Target: a HEAT repeat domain-containing protein from Nocardioides.

Target sequence: MPQRGHADVRMLMPRVGQDDGVTEETWEDRVAEAQMLAAKAGAAGADAQLVALLLDSDDTAVTLRTALALLEQRTPSALRVVVAAAASADENQGDWLGDAVNWFRASSLGNDDEFLRKTLGALAQDPDEDCALAARELAVWSGLV

Starting antibody, heavy chain (HC) then light chain (LC), each numbered sequentially: VH: QVQLVQSGGGLVKPGGSLRLSCAASGFTFSTYAMSWIRQAPGKGLEWVSDINADGTSTEYADFVKGRLTISRDNVKNSMYLHMNSLRVEDTAVYYCARSIGGFEVWGQGTLVTVSA VL: EIVMTQSPGTLSLSPGETATLSCRASQMSIIGLVAWYQQRRGQAPRLLIYGNFHRFTDTPDRFRGSGSGTDFILTISRLEPEDFAVYYCQYVGSSVTTFGQGTKLEIK

The predicted pose of the binder on its target:
């Protein structure tokens, strides 16, 4: 990356339009991190980082790829992380999260529909209303209900 | 409603043991990581331990040094902190918390006092 | 290993003013996240902000998280009497997490 290739000897490491100190990471790097973290879904630190990646402000490819990595775990806790992000997502991010579910269903030829329906159904009954609403909306968006 | 109800605290002598309990209700407990955080009198918050949703992985702060053990029972919707070899400096209010994105649901706190 | 340093230790302001609370991490990480908590006297902490800037449910919109890298800010606009409390930042790493030492926001 051009703005990153200079920085290794530069004491000032200029920030490209930001003061966050993480300007050197690419969307491919964030996807790779998401794929590694998805196997740890259900752990406090991993879940927090996965939610942030699902809500990536710079690239919806990160959103889509992180959601797919989580769905591939085929666990309730991984799906819970996707639902948590959906509860906070803006409309565009929400559409990409729904698209991830649709892609996952298509790629597994419906073999995971029972798991998705059962798990989203349980989360739709969560007394946490933001969680319940997000789970319900994902299930409707995806045609599972 | 989403609730964490704690029990099991009390007064114990140095070197003693306690088990703290945290009973969850109103949410799908088995899909959330859970944590213990403590606060010594007049001091700030200090993370103690995390346990993942299915109970297969745990993390501990360095000061624990094997003296405290976190566990969970997803059938009973409960989490525990098993405390052994307690020291006076372990005196604190202990909070359980549900975790995703941050510690978004907290129990009411349980006082543990370690005193001769 | 990550130390979160909050400043100031105590901030004295009046209702209606804007509070700016700082939190600095001792080192940067690839996926480093900050959460902010409020603790009123005699109560358990409550989550205000997670993921650096996302408001948790029921957090008033006058609370705003910002910052990046190692420097993070909680801004509280139009202070209300109930906002005078202790505030903690938290570094949320993949395995370990740490809290800052707190900033007490007190009424002038």
């Amino acid at each position: 990356m051009p703005q990153r290739g200079h920085a290794d000897v530069r004491m000032l490491m200029p920030r490209v339009g930001q003061d966050d100190g993480v300007t050197e990471e690419t969307w491919e790097d964030r996807v790779a991190e998401a794929q590694m973290l998805a196997a740890k879904a259900g752990a406090a630190g991993a879940d927090a980082q996965l939610v942030a990646l699902l809500l990536d402000s710079d690239d919806t490819a990160v959103t889509l790829r992180t959601a797919l990595a989580l769905l591939e775990q085929r666990t309730p806790s991984a799906l819970r992380v996707v639902v948590a992000a959906a509860a906070s997502a803006d409309e565009n991010q929400g559409d990409w999260l729904g698209d991830a579910v649709n892609w996952f269903r298509a790629s597994s030829l419906g073999n995971d529909d029972e798991f998705l329906r059962k798990t989203l159904g349980a989360l739709a009954q969560d007394p946490d209303e933001d969680c319940a609403l997000a789970a319900r909306e994902l299930a409707v968006w995806s045609g599972l209900v | 409603q989403v609730q964490l109800v704690q029990s099991g605290g009390g007064l114990v002598k140095p070197g003693g043991s306690l088990r703290l309990s945290c009973a969850a209700s109103g949410f799908t407990f088995s899909t959330y990581a859970m944590s213990w955080i403590r606060q010594a009198p007049g001091k700030g918050l200090e993370w103690v331990s995390d346990i993942n949703a299915d109970g297969t992985s745990t993390e501990y702060a360095d000061f624990v040094k094997g003296r405290l053990t976190i566990s969970r029972d997803n059938v009973k919707n409960s989490m525990y902190l098993h405390m052994n070899s307690l020291r006076v400096e372990d005196t604190a209010v202990y909070y359980c918390a549900r975790s995703i994105g941050g510690f978004e649901v907290w129990g009411q706190g349980t006082l543990v006092t370690v005193s001769a | 290993e990550i130390v979160m340093t909050q400043s100031p230790g105590t901030l004295s302001l009046s209702p209606g003013e804007t509070a700016t609370l700082s939190c600095r991490a001792s080192q940067m990480s690839i996926i480093g996240l900050v959460a902010w908590y409020q603790q009123r006297r005699g109560q358990a902490p409550r989550l205000l902000i997670y993921g650096n800037f996302h408001r948790f449910t029921d957090t008033p919109d006058r609370f705003r998280g910002s910052g990046s890298g190692t420097d993070f800010i909680l801004t509280i606009s139009r202070l209300e009497p109930e906002d005078f409390a202790v505030y903690y930042c938290q570094y949320v790493g993949s395995s370990v997490t740490t809290f800052g030492q707190g900033t007490k926001l007190e009424i002038k």

Every structure and every binding effect described here is computed, not measured, and any of them could be mistaken.

## Candidate 1: HC Y32E with LC I31E

Our model estimated that HC Y32E and LC I31E together greatly diminished binding. The working design stays as it was. HC Tyr32, in CDR-H1, packs on target Arg80 and hydrogen-bonds to it; LC Ile31, in CDR-L1, packs on target Glu33 and Gln49. With both mutations, the model finds no arrangement it trusts, so there are no new contacts to read. One likely problem is the acid at LC 31, which would sit near the target's own acidic Glu33.

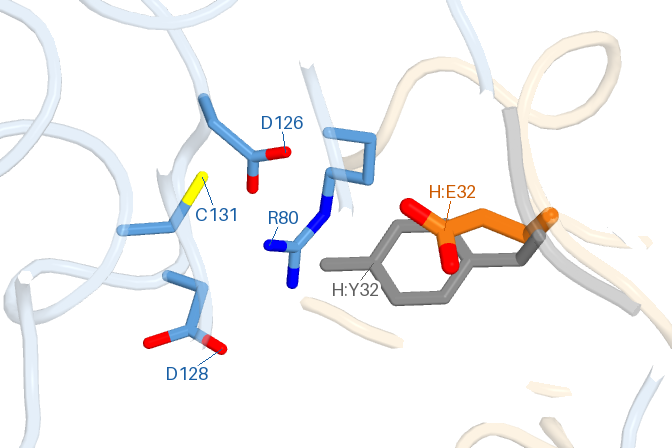
HC Y32E (orange) laid over the earlier pose with the old Tyr32 in gray, near target Arg80, Asp126, Asp128 and Cys131 in blue. The close-ups each come from a single predicted structure, whose polar contacts are dashed; the text goes by what most predictions agree on, which may be fewer bonds.

## Candidate 2: HC S35N with LC L33R

In the variant carrying HC S35N and LC L33R, the predicted bond with the target is far weaker than in the working design, which is kept. HC Ser35 makes only slight contact with target Ala44. LC Leu33 does more, packing on target Ala48, Gln49 and Ala52. No reliable pose emerges for the pair. A charged arginine is probably a poor substitute for leucine against a patch containing two alanines, though the pairing leaves the blame unassigned.

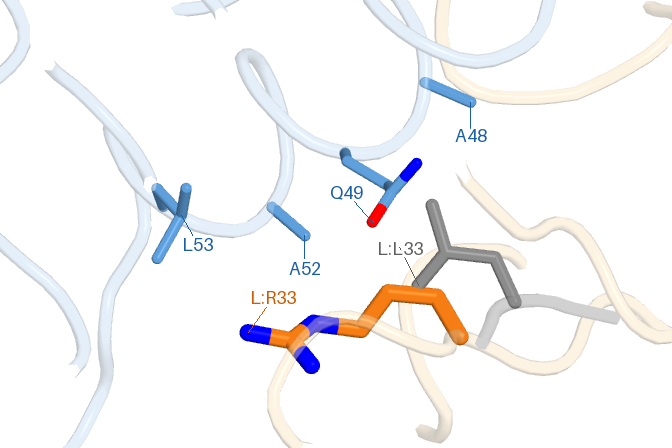
LC L33R beside target Ala48, Gln49, Ala52 and Leu53.

## Candidate 3: HC S99E with LC T57R

Taken together, HC S99E and LC T57R appear, by prediction, to disfavor binding, and neither is carried forward. HC Ser99, in CDR-H3, packs on target Ala44. Glu99 keeps that contact, adds Ala48 and hydrogen-bonds to the Ala48 backbone, but it also comes close to target Asp47. LC Arg57 gains a salt bridge with target Asp130, which Thr57 only grazed. Elsewhere, HC Tyr32 loses its hydrogen bond to Arg80 and HC Ile100 its packing on Val81, while the HC Thr31 backbone gains a hydrogen bond to Arg80. Repulsion between Glu99 and Asp47 may help explain why the new contacts do not pay off.

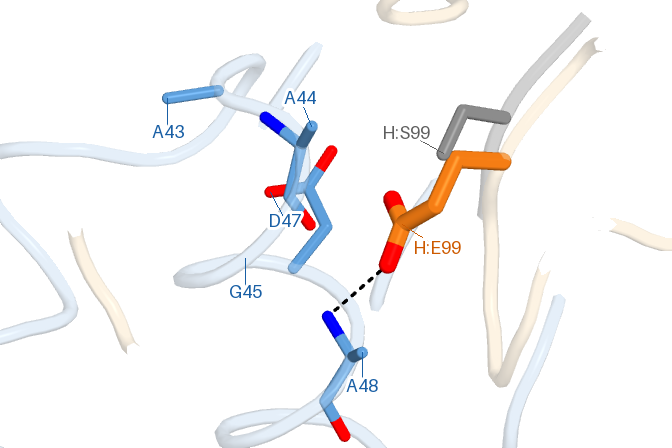
HC S99E beside target Ala43, Ala44, Gly45, Asp47 and Ala48.

## Candidate 4: HC T31R with HC A33M

Annotation for HC T31R plus HC A33M: strongly affinity-reducing, as predicted. The working design is unchanged. Both positions are in CDR-H1. HC Thr31 packs on target Arg80, and HC Ala33 packs on target Ala43 and Ala44. The model cannot place the double variant with confidence. Arginine at 31 would bring a second positive charge towards Arg80, a plausible source of trouble, but the methionine could be equally to blame.

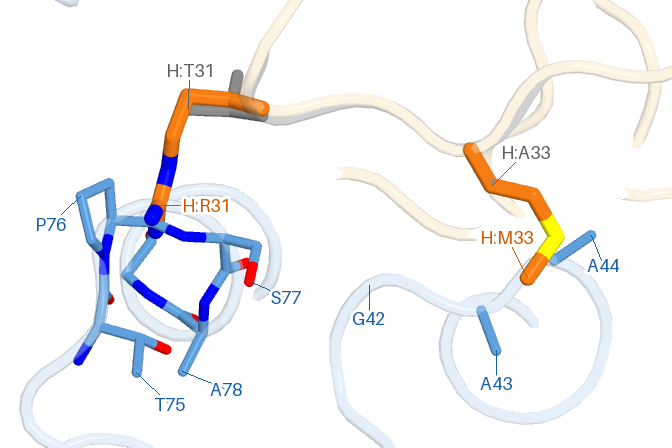
HC T31R and HC A33M laid over the earlier pose, with target Gly42, Ala43, Ala44, Thr75, Pro76, Ser77, Ala78 and Leu79.

## Candidate 5: HC A33L with LC M28V

For the variant with HC A33L and LC M28V, the interface with the target is predicted to bind much worse, so both mutations are dropped. LC Met28 has no lasting contact with the target, whereas HC Ala33 packs on target Ala43 and Ala44. Again the modelled pose is too uncertain to interpret. The likelier culprit is leucine, whose greater size may not fit where alanine did.

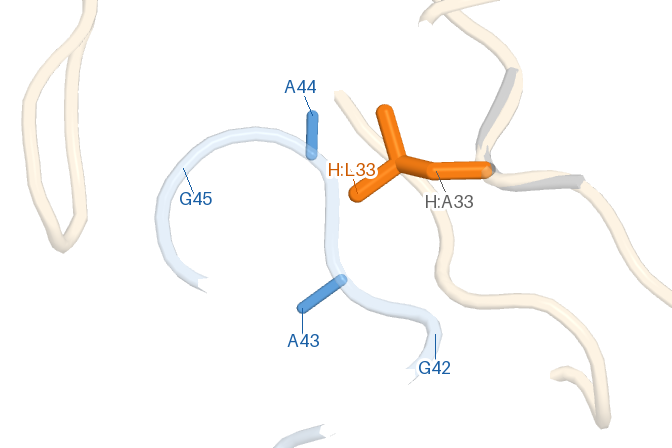
HC A33L laid over the earlier pose, with target Gly42, Ala43, Ala44 and Gly45.

## Candidate 6: HC G26H with HC A33D

Our model estimated that HC G26H and HC A33D together sharply diminished binding, and the working design stands. HC Gly26 lies lightly against target Asp126, Pro127 and Asp128. HC Ala33 is the same small residue against Ala43 and Ala44, now exchanged for an acid. The variant's placement is unresolved. Aspartate is both larger and charged, so it probably suits those two alanines poorly; the histidine's share is unknown.

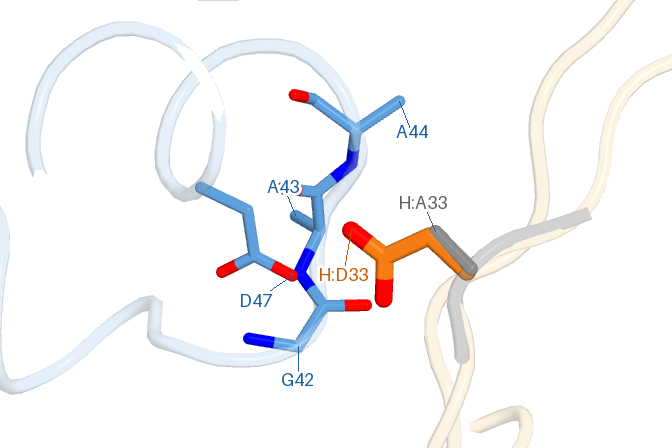
HC A33D laid over the earlier pose, with target Gly42, Ala43, Ala44 and Asp47.

## Candidate 7: HC R98K with LC S94N

In the variant carrying HC R98K and LC S94N, the bond with the target is predicted to be weaker than in the working design, which remains in place. HC Arg98, in CDR-H3, forms a salt bridge with target Asp128 despite having the like-charged Arg80 nearby. Lys98 makes no lasting contact. LC Ser94, in CDR-L3, touches the target only lightly, and so does Asn94. The lost salt bridge is the likeliest reason, which suggests that positive charge alone is not enough at HC 98.

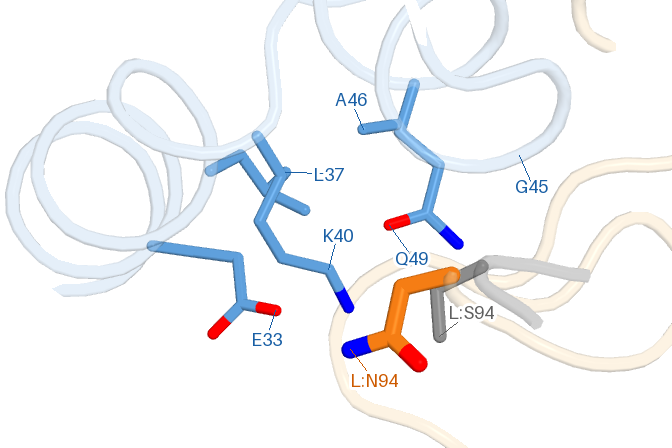
LC S94N beside target Glu33, Leu37, Lys40, Gly45, Ala46 and Gln49.

## Candidate 8: HC F27N with HC A53R

Taken together, HC F27N and HC A53R appear to disfavor binding strongly, according to the prediction, and neither is kept. HC Phe27 brushes target Asp126 and Pro127. HC Ala53, in CDR-H2, packs on target Gly42 and shares a backbone-to-backbone hydrogen bond with it. The model offers no dependable pose for the variant. Arginine may simply be too large for a spot that alanine filled, but the loss of Phe27 could also matter.

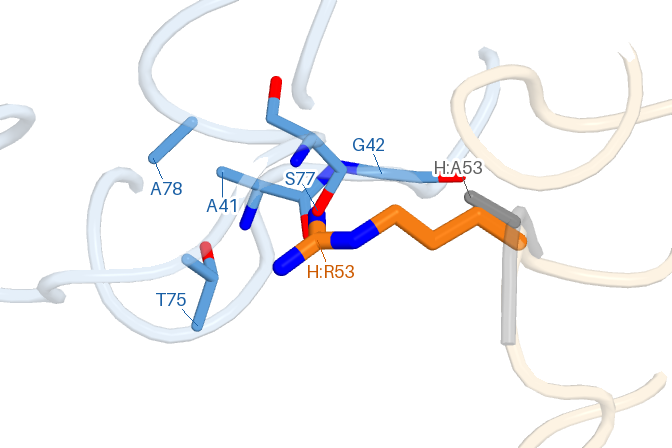
HC A53R laid over the earlier pose, with target Ala41, Gly42, Thr75, Ser77 and Ala78.

## Candidate 9: HC N52S with HC A53S

Annotation for HC N52S plus HC A53S: affinity-enhancing, as predicted. Both serines join the working design. At HC 52, serine packs on target Ala43 just as asparagine did. At HC 53, serine keeps the backbone hydrogen bond and the packing on Gly42, and adds a hydrogen bond to target Ser77. That small polar gain is the most visible reason for the improvement, although the two mutations were not tested apart.

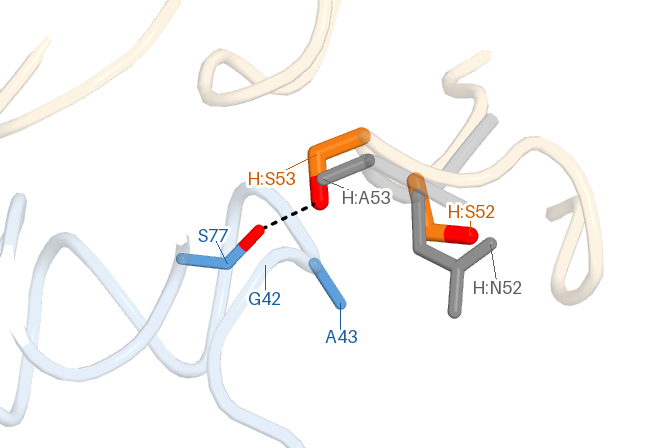
HC A53S and HC N52S beside target Gly42, Ala43 and Ser77.

## Candidate 10: LC G32Y with LC V92D

For the variant with LC G32Y and LC V92D, the interface with the target is predicted to bind far worse, and the working design carries on without them. LC 32 has no lasting target contact as either glycine or tyrosine. LC Val92 lightly touches target Ala48 and Gln49; Asp92 touches those two plus Ala44 and Gly45, just as lightly. The whole pose shifts. A charge among small, mostly nonpolar residues may be unfavorable, but the contacts alone do not account for so large a drop.

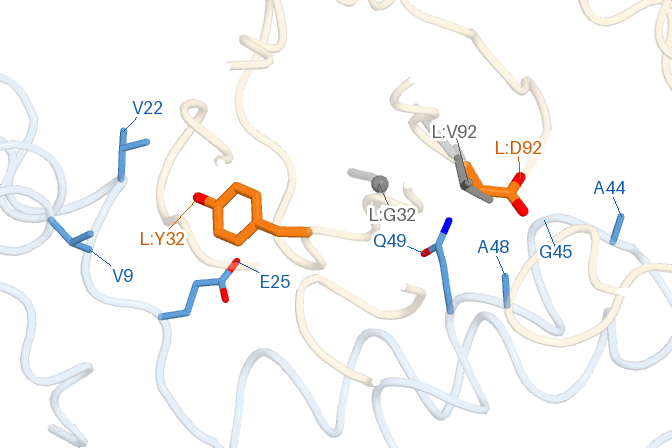
LC V92D and LC G32Y, with target Val9, Val22, Glu25, Ala44, Gly45, Ala48 and Gln49.

## Candidate 11: LC S29L with LC T57Y

Our model estimated that LC S29L and LC T57Y together diminished binding, so the working design is retained. LC 29 touches nothing lasting on the target before or after. LC Thr57, in CDR-L2, only grazes target Asp130, while Tyr57 packs on it. The pose shifts as well. On contacts alone this looks like a small gain, and they do not explain the predicted loss.

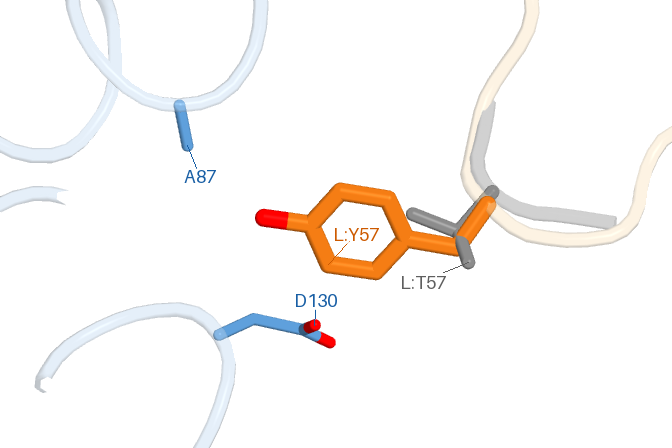
LC T57Y beside target Ala87 and Asp130.

## Candidate 12: HC R98Y with HC G101V

In the variant carrying HC R98Y and HC G101V, the predicted bond with the target is weaker than in the working design, which is unchanged. HC Tyr98 gives up the salt bridge with Asp128 and merely grazes target Pro127. HC Val101 packs on target Val51, where Gly101 only touched Ala48. As the pose shifts, HC Val2 and HC Phe27 pack on Pro127 and HC Tyr32 hydrogen-bonds to Asp126, but several contacts with Asp126 and Asp128 disappear. Losing the charge pairing probably outweighs the added packing.

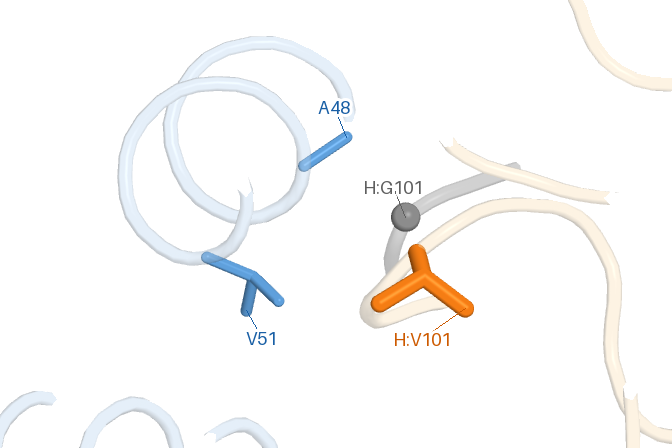
HC G101V beside target Ala48 and Val51.

## Candidate 13: HC T31G with HC G101F

Taken together, HC T31G and HC G101F appear, by prediction, to favor binding, and both are carried forward. HC Gly31 loses threonine's packing on target Pro76 and Arg80 but keeps the backbone hydrogen bond to Arg80. HC Phe101 packs on target Val51 and Ala84. The pose shifts: HC Ile100 now packs on Asp47, LC Ile30 packs on Asp29, and the LC Ser94 backbone hydrogen-bonds to Gln49, while HC Ser53 no longer packs on Gly42. Phenylalanine's large nonpolar surface against Val51 and Ala84 is a reasonable explanation, though not an isolated one.

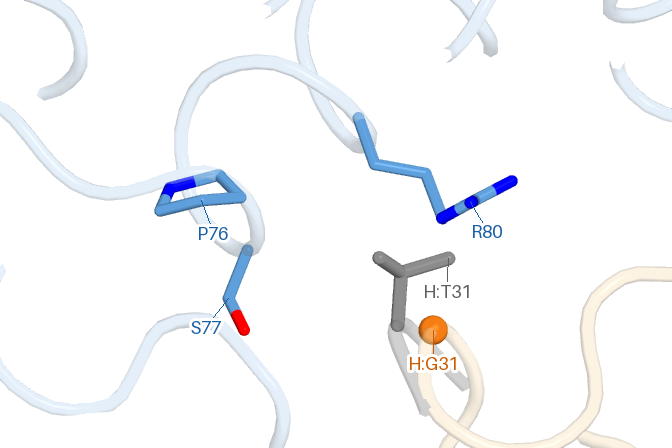
HC T31G beside target Pro76, Ser77 and Arg80.

## Candidate 14: LC L33I with LC V92I

Annotation for LC L33I plus LC V92I: affinity-enhancing, as predicted. Both isoleucines enter the working design. LC Leu33 packs on target Gln49 and Ala52; Ile33 does too, and also reaches Ala48. LC Ile92 gives up a backbone hydrogen bond to Gln49 but packs on Gly45 and Ala48. The extra nonpolar contact with this small-residue surface probably helps, with the credit shared between the two.

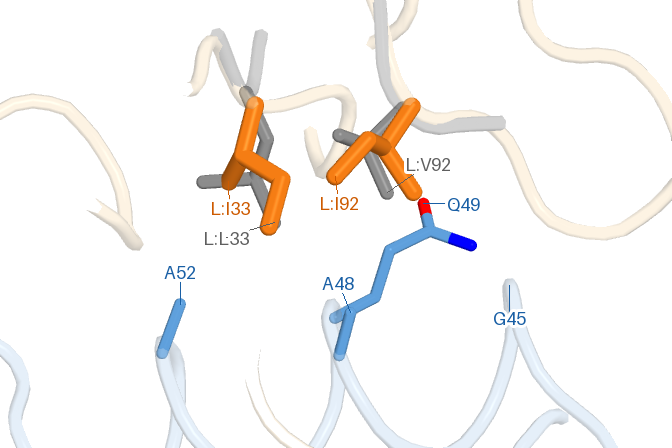
LC L33I and LC V92I beside target Gly45, Ala48, Gln49 and Ala52.

## Candidate 15: HC R98H with LC T57P

For the variant with HC R98H and LC T57P, the interface with the target is predicted to bind worse, and neither mutation is adopted. HC His98 has no lasting contact in place of the Asp128 salt bridge, and LC Pro57 loses even threonine's light touch on Asp130. HC Val2, Gly26 and Thr28 also lose contacts with Asp126 or Asp128. The missing salt bridge again seems the likeliest cause.

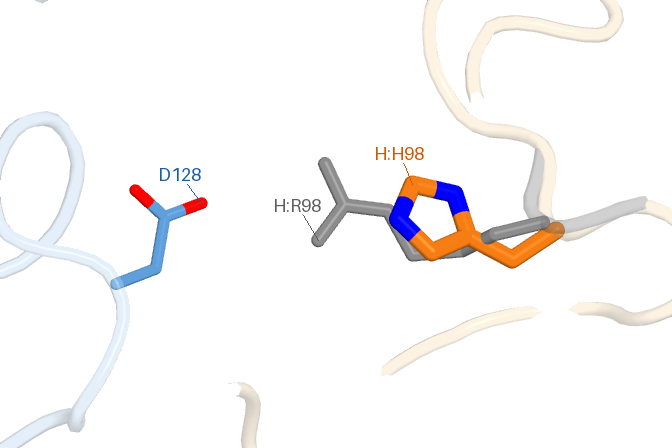
HC R98H beside target Asp128.

## Candidate 16: HC Y32R with LC I30L

Our model estimated that HC Y32R and LC I30L together diminished binding, leaving the working design as it was. HC Arg32 loses tyrosine's packing and hydrogen bond with Arg80, and lightly touches target Ala84, Asp128 and Cys131 instead. LC Leu30 still packs on Asp29 but no longer on Arg30. HC Ile100 also loses its packing on Arg80. Like charges at HC 32 and target Arg80 probably disfavor the swap.

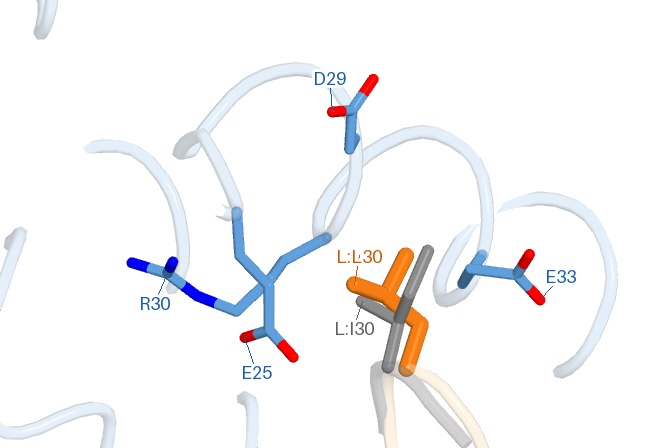
LC I30L beside target Glu25, Asp29, Arg30 and Glu33.

## Candidate 17: HC R98Y with LC S94H

In the variant carrying HC R98Y and LC S94H, the predicted bond with the target is far weaker than in the working design, which is kept. LC His94 packs on target Leu37 and makes a backbone hydrogen bond to Gln49. HC Tyr98, however, has no lasting contact, and the salt bridge with Asp128 goes, along with the nearby contacts of HC Val2, Gly26 and Thr28. The loss of charge pairing likely contributes, but the contacts do not show why the drop is so large.

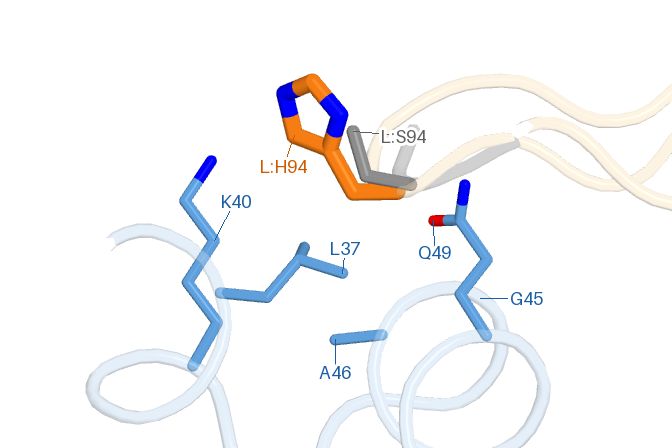
LC S94H beside target Leu37, Lys40, Gly45, Ala46 and Gln49.

## The final design

The best design overall is the one reached with candidate 14. It carries HC T31G, N52S, A53S and G101F with LC L33I and V92I, and is predicted to bind far better than the starting antibody.

Final design, HC then LC: VH: QVQLVQSGGGLVKPGGSLRLSCAASGFTFSGYAMSWIRQAPGKGLEWVSDISSDGTSTEYADFVKGRLTISRDNVKNSMYLHMNSLRVEDTAVYYCARSIFGFEVWGQGTLVTVSA VL: EIVMTQSPGTLSLSPGETATLSCRASQMSIIGIVAWYQQRRGQAPRLLIYGNFHRFTDTPDRFRGSGSGTDFILTISRLEPEDFAVYYCQYIGSSVTTFGQGTKLEIK

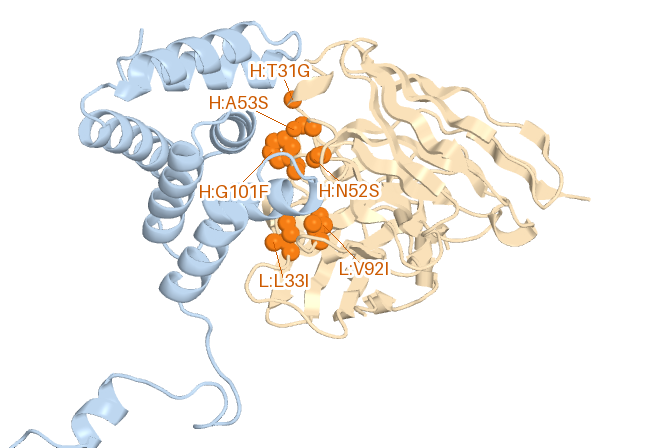
The whole final complex, with the target in pale blue, the binder in pale orange, and the side chains that differ from the start as orange spheres.

## What this target wants from a binder

The predictions favor arginine at HC 98, paired with target Asp128. Lysine, histidine and tyrosine all lose that salt bridge, and every candidate carrying one of them falls behind, though always with a second mutation present. They also favor tyrosine at HC 32 against Arg80; neither glutamate nor arginine appears in a successful candidate.

Where HC meets Ala43 and Ala44, small side chains look safest. Alanine at HC 33 is never replaced successfully by methionine, leucine or aspartate, and serine serves well at HC 52. At HC 53, next to Gly42 and Ser77, serine is favored and arginine is not. Glycine is tolerated at HC 31, where the backbone contacts Arg80.

The surface formed by Gly45, Ala48, Val51, Ala52 and Ala84 appears to want nonpolar side chains: phenylalanine at HC 101, and isoleucine at LC 33 and LC 92. Arginine at LC 33 and aspartate at LC 92 both appear in candidates predicted to be much worse.

The main things to avoid are bulk against the small residues, charge on the nonpolar patch, and like charges facing each other, such as an acid near Asp47 or Glu33 or a base near Arg80. New contacts at the edge, as at LC 57, never accompany a predicted gain. Because every candidate pairs two mutations, these remain tendencies rather than isolated effects.